The chemical problem at this site, on a GIY-YIG nuclease family protein from a Methanomassiliicoccales archaeon, was to cover nonpolar side chains bordered by arginines while satisfying the backbone of an exposed strand. All structures and binding effects described here were computed from modelled interfaces, and none was measured.

The target sequence was: MRSSPGAYVLVVHLSAPAAIGVGSLGPISLEEGHYLYCGSAQAGLMPRLARHMRPDKKKHWHIDFLTCAGSALGALVLKGGKDTECRLADAVSDIPGVEPVGRGFGSSDCGCPTHLFHVRNDVPLSTVLDVLRSSFPNGDLNGQSI

The 84-residue minibinder began as: MDYLRRFRVKIKGKEKILEAPPVMPLSDSPDEIEFALPYYEGGAVIVTPELENGKVKKYKAKNIPPDKIEDLDDGTPIDVELLN

Modelled complex:
């Protein structure tokens, strides 16, 4: 089954603190809790997300180190063009209660500091996801509204 | 985990129970397809809700074997049942 190009916010849960070695980024210390990762796929969005859900895989991308250490809970997806991932990361970075994690994590192709974010443990995940959904009414990513 | 769904699937005549995070669009449009992507032994099972009047009528599933994941294969239809 093939799917359209798109961007996504992958939700990952860590049940305990972890330290992960992320290739050239070096070790990153992670608190327990929920993480939001912004990614994209030009082709095969659903197979890409299915791969993220696997706990056992060769680590190829930065995100693989996180999904092998934790559990992917789901993804919010958005249909869009080539810069959609970077715009999505910008929107996530503006959400109250969300903190950036790691410099250069998953963001080598754009000017974003990182595409990985930690939801503060005193903030409900549902609140963060509601804010994110309200930032993209009907899939508009032209930057005019948010 | 409140967001996980459980599906019973049949792959090569054997029943498996998979836990799946949902894949959801950011849009509230009722015409958009929602996907849940349970994984299985290095392959993928793609679950697609079939909607009727904006509500899930049933689920369909396809199995993508491990050697076809990177090829963006269409997958092979399999039986699926939501268990909650």

Initially, binder P22, M24 and L26 formed backbone hydrogen bonds with target A75 and V77. Binder V23, F35 and L37 covered the helical face around target M46, while L26 lay against target L76, L78, L132, R133 and F136. Each variant was compared with its parent, the best design up to that point.

The binder bearing V23W, F35I and L37F was predicted to stick to the target less well than the parent. All three original residues had touched target M46, and the variant could not be placed reliably. Larger rings at 23 and 37 may have crowded this face.

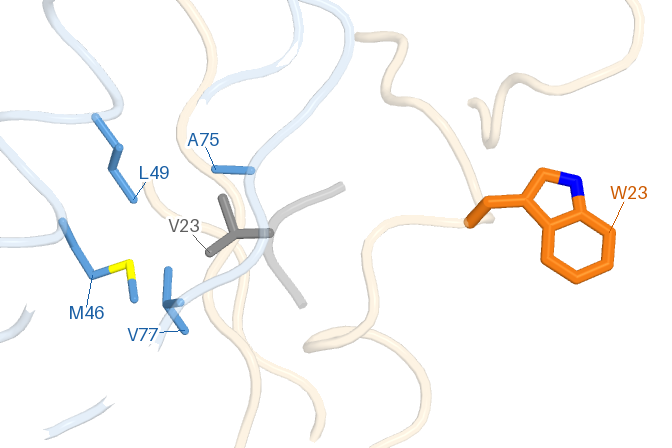
V23W is overlaid on the parent's pose near target M46, L49 and V77, with the old side chain gray, the new one orange and target residues blue. In every panel, a dashed line is a polar contact in that particular model; the text follows the consensus of the predictions, so the two can differ.

The L26M/P66Y variant's affinity was estimated to be higher than the parent's. Binder M26 kept the leucine's contacts and added a backbone hydrogen bond to target R133. Y66 reached target R54, where proline had made no lasting contact, and aromatic rings generally pack well against arginine. Either change could have helped, and both were carried forward.

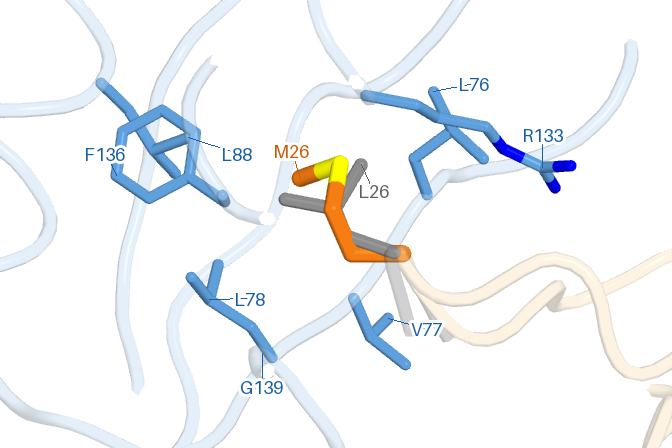
L26M is shown among target L76, L78, R133 and F136.

For S27G, predicted affinity was severely compromised. The serine had only grazed target R133 and G139, so lost contacts hardly explained why no dependable pose emerged. Glycine may have loosened the loop in this parent.

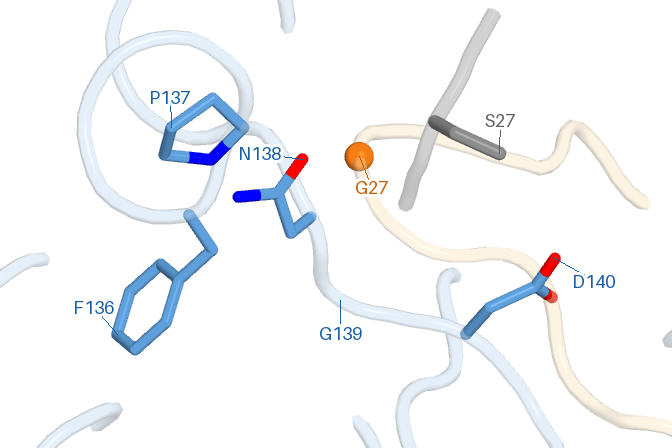
S27G is overlaid on the parent's pose beside target F136, P137 and G139.

With P22E, Y66W, I69V and E70Q, the binder was expected to hold the target far more weakly, and its placement became uncertain. Binder P22 had hydrogen-bonded to target A75, Y66 had covered target R54 and I69 had touched target P47, whereas E70 had no persistent partner. Losing proline's rigidity beside the paired strand was one possible cause.

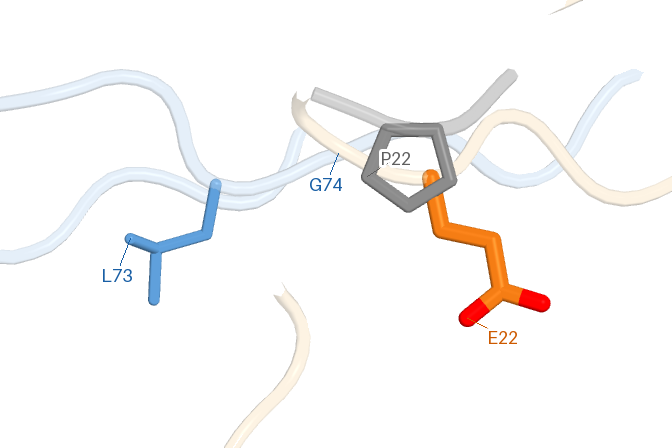
P22E is shown near target L73 and G74.

The affinity of the M24F/E70S variant was estimated to be far below the parent's, with no credible pose. Binder M24 had paired with target A75 and V77 while resting on target L76. Since E70 lacked a stable contact, a rigid ring disturbing that pairing seemed the likelier explanation.

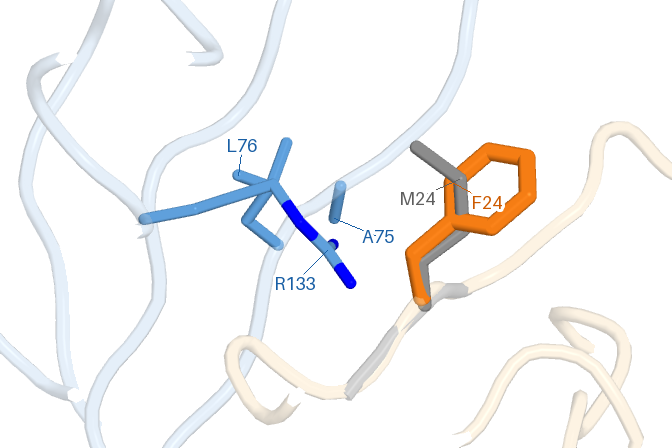
M24F is shown beside target A75, L76 and R133.

Predicted affinity was also badly compromised by M24L, M26N, Y66G and I69V, which left the binding mode unresolved. Asparagine put a polar amide at a position facing target L76, L78 and F136, and glycine removed the ring that had met target R54. Both were plausible costs, inseparable from those of the other mutations.

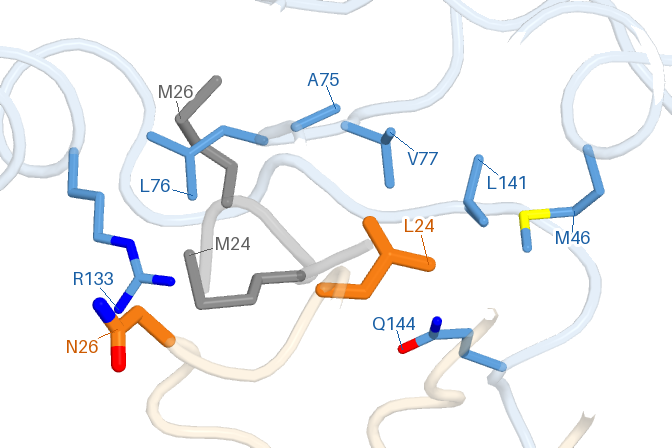
M26N and M24L are overlaid on the parent's pose near target A75, L76, V77 and R133.

The binder carrying D28E, E34V, Y40F and E70D was predicted to stick less well than the parent. The pose shifted, and binder positions 34 and 40 lost contact with target M46 and P55, respectively. Binder A36 also left target L49, and P38 left target R54. E28 still only brushed target R133, and D70 target P47, so thinner coverage of the helical face probably went uncompensated.

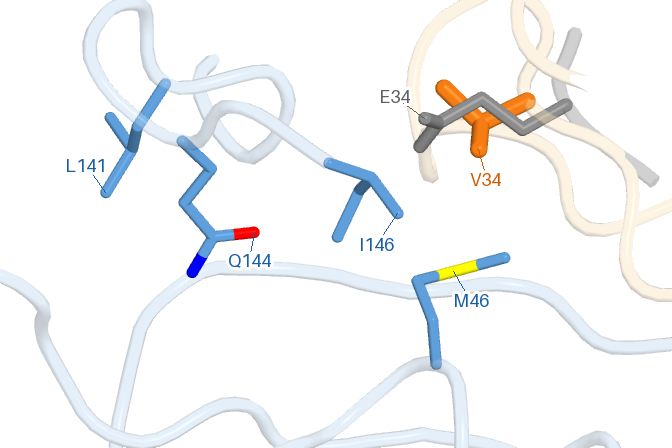
E34V is shown with target M46, L141, Q144 and I146.

The P21I/S27G/A36L variant was estimated to have higher affinity than the parent, and it became the new parent. In a shifted pose, binder I21 traded proline's contact with target M53 for target V11, L73 and G74. It also hydrogen-bonded to the L73 backbone, plausibly using the amide hydrogen that proline lacks. Binder L36 added target M46 and M53 to alanine's contacts, and G27 formed backbone hydrogen bonds with target R133 and F136. Binder M1 and Y3 reached the helix bearing target D130, although V23 lost some packing. Glycine at 27, damaging alone, thus appeared to depend on its context.

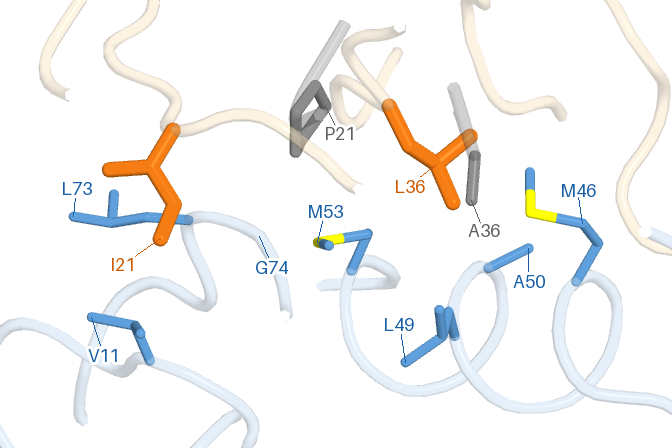
A36L and P21I are shown with target V11, M46, L49, M53 and L73.

Predicted affinity was essentially unaltered by D28E and L36P, so the parent was retained. Binder E28 gained a backbone hydrogen bond with target P137, while P36 lost target L49 but kept M46, A50 and M53. Elsewhere, binder E70 and L72 gained packing and D71 lost a salt bridge to target R2, changes that may have cancelled.

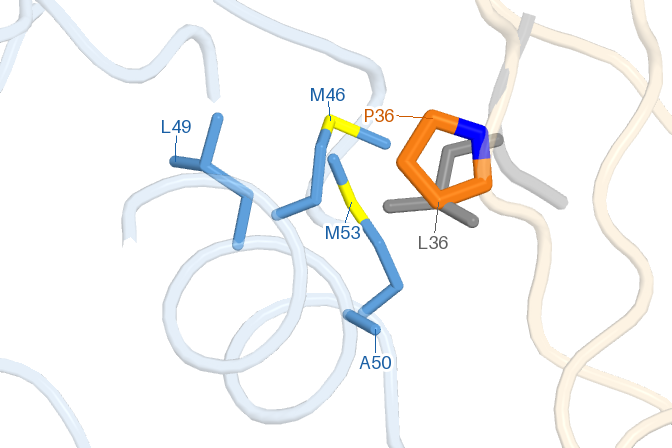
L36P is shown against target M46, L49, A50 and M53.

The binder bearing M26W, S29H and L36E was modelled as sticking far worse, and no convincing complex was obtained. Binder S29 had been free of steady contacts, but M26 had filled a pocket including target V9, L76 and L88, which tryptophan may have overfilled. Glutamate at 36 would also have brought charge against target M46 and L49.

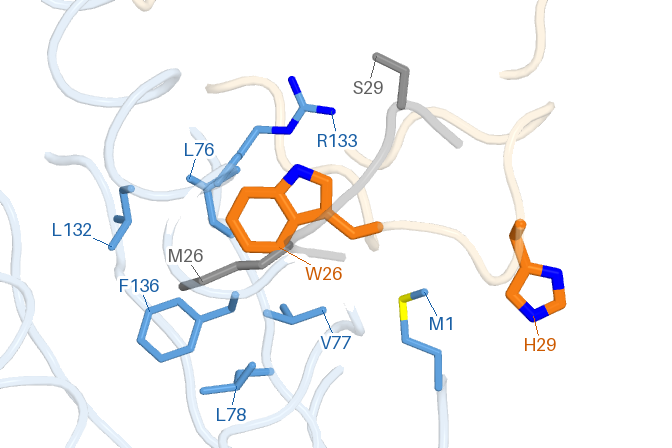
M26W and S29H are overlaid on the parent's pose near target L76, L78, R133 and F136.

The A20G variant's estimated affinity was close to the parent's, and it was not adopted. Both residues merely skimmed target L73, suggesting that the methyl group contributed little.

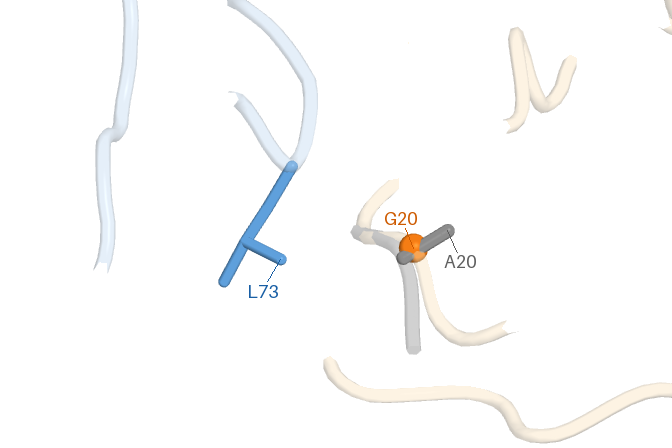
A20G is shown beside target L73.

With A44I, predicted affinity improved. Alanine had touched only target A50, whereas isoleucine also reached target M53, and binder E70 settled against target P47. The larger, strand-favoring side chain presumably buried more of the nonpolar helical face, and it was kept.

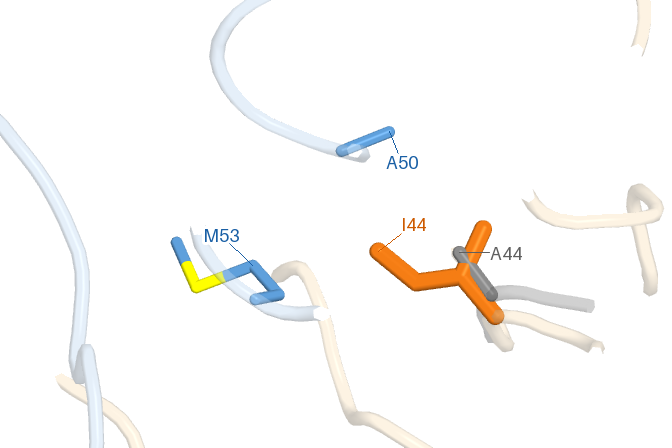
A44I is shown against target A50 and M53.

The binder bearing D71H was expected to stick about as well as the parent, which remained in place. Neither residue engaged the target consistently, which probably made the loss of charge unimportant.

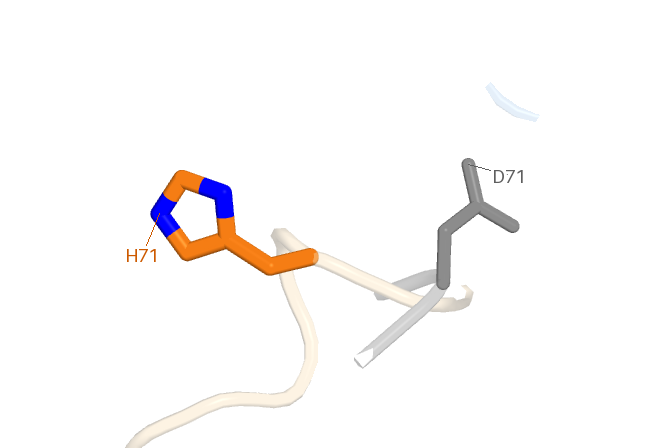
D71H is shown with the parent overlaid on the new pose and no target residue close enough to draw.

The affinity of the L36A variant was estimated to be similar to the parent's. Alanine kept target L49 and M53 but lost M46, while binder M26 lost target L88 and E70 lost target P47. Leucine was retained, although its bulk appeared dispensable in this background.

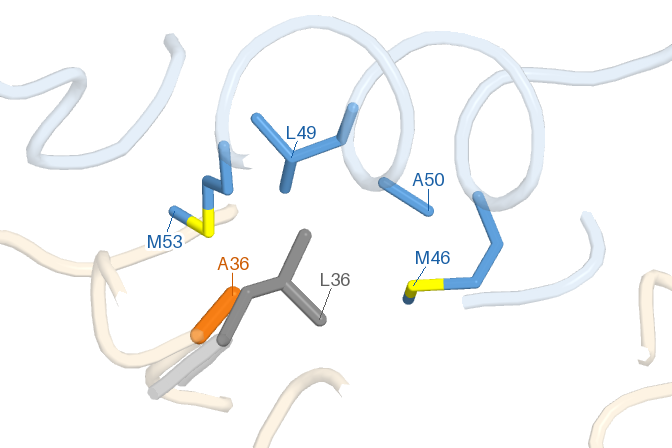
L36A is shown facing target M46, L49, A50 and M53.

Predicted affinity improved with E34I, P49L, I69V and L72I. Binder V69 packed against target M46, P47 and A50, where isoleucine had by then no regular contact. Position 34 gave up a salt bridge to target R2, binder L49 stayed outside the interface, and I72 only grazed target M1. Binder M26 and S29 gained contacts with target R133, while M26 lost target L88. The valine's packing offered a plausible explanation, but no variant isolated it, and all four mutations were kept.

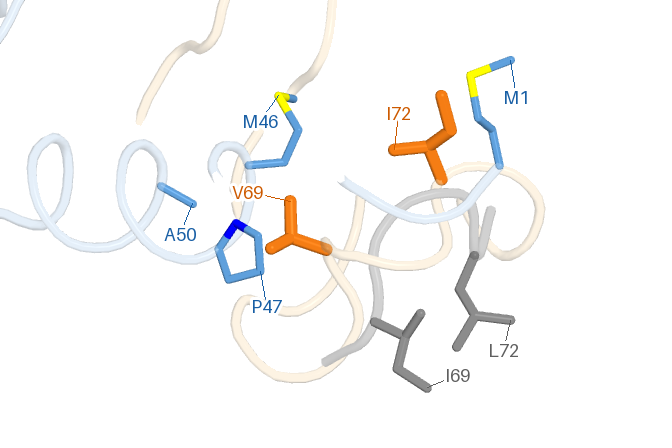
I69V and L72I are shown near target M1, M46, P47 and A50, with the parent overlaid on the new pose.

The binder with A20G, F35I and D79E was predicted to stick less well than the parent. Position 20 lost its faint touch on target L73, and the other two made no sustained contact before or after. The contacts did not explain the decline, which may have arisen within the binder's own strands.

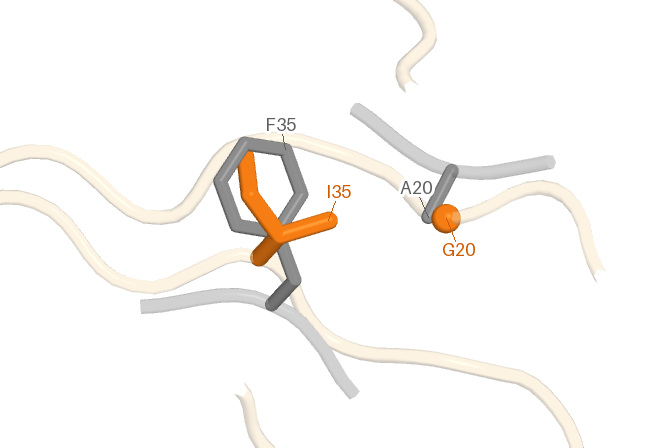
A20G and F35I are shown with the parent overlaid on the new pose and no target residue close enough to draw.

The best design overall combined P21I, L26M, S27G, E34I, A36L, A44I, P49L, P66Y, I69V and L72I. It was predicted to bind far better than the starting design, through a confidently modelled interface.

Its sequence was: MDYLRRFRVKIKGKEKILEAIPVMPMGDSPDEIIFLLPYYEGGIVIVTLELENGKVKKYKAKNIPYDKVEDIDDGTPIDVELLN

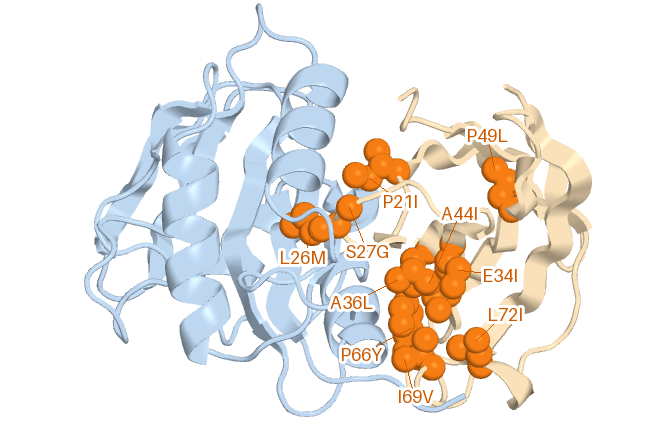
The final complex is shown with the target pale blue, the binder pale orange and side chains that differ from the start as orange spheres.

The predictions favored a binder strand paired with target L73, A75 and V77, with isoleucine at 21 and methionine at 24. They favored a flexible nonpolar residue at binder position 26, beside target L76, L78 and F136. Glycine at 27 suited target R133 and F136, but appeared beneficial only in the company of I21 and L36. On the helical face of target M46, A50 and M53, the preferred binder residues were aliphatic ones at 36, 44 and 69, with the clearest evidence for I44 and latitude in size at 36. Binder Y66 and Y3 covered target R54 and R133, respectively. The predictions disfavored combinations containing large rings at binder positions 23, 24, 26 or 37, polar groups at 26, or charge at 22 or 36, although none of these changes was tested alone.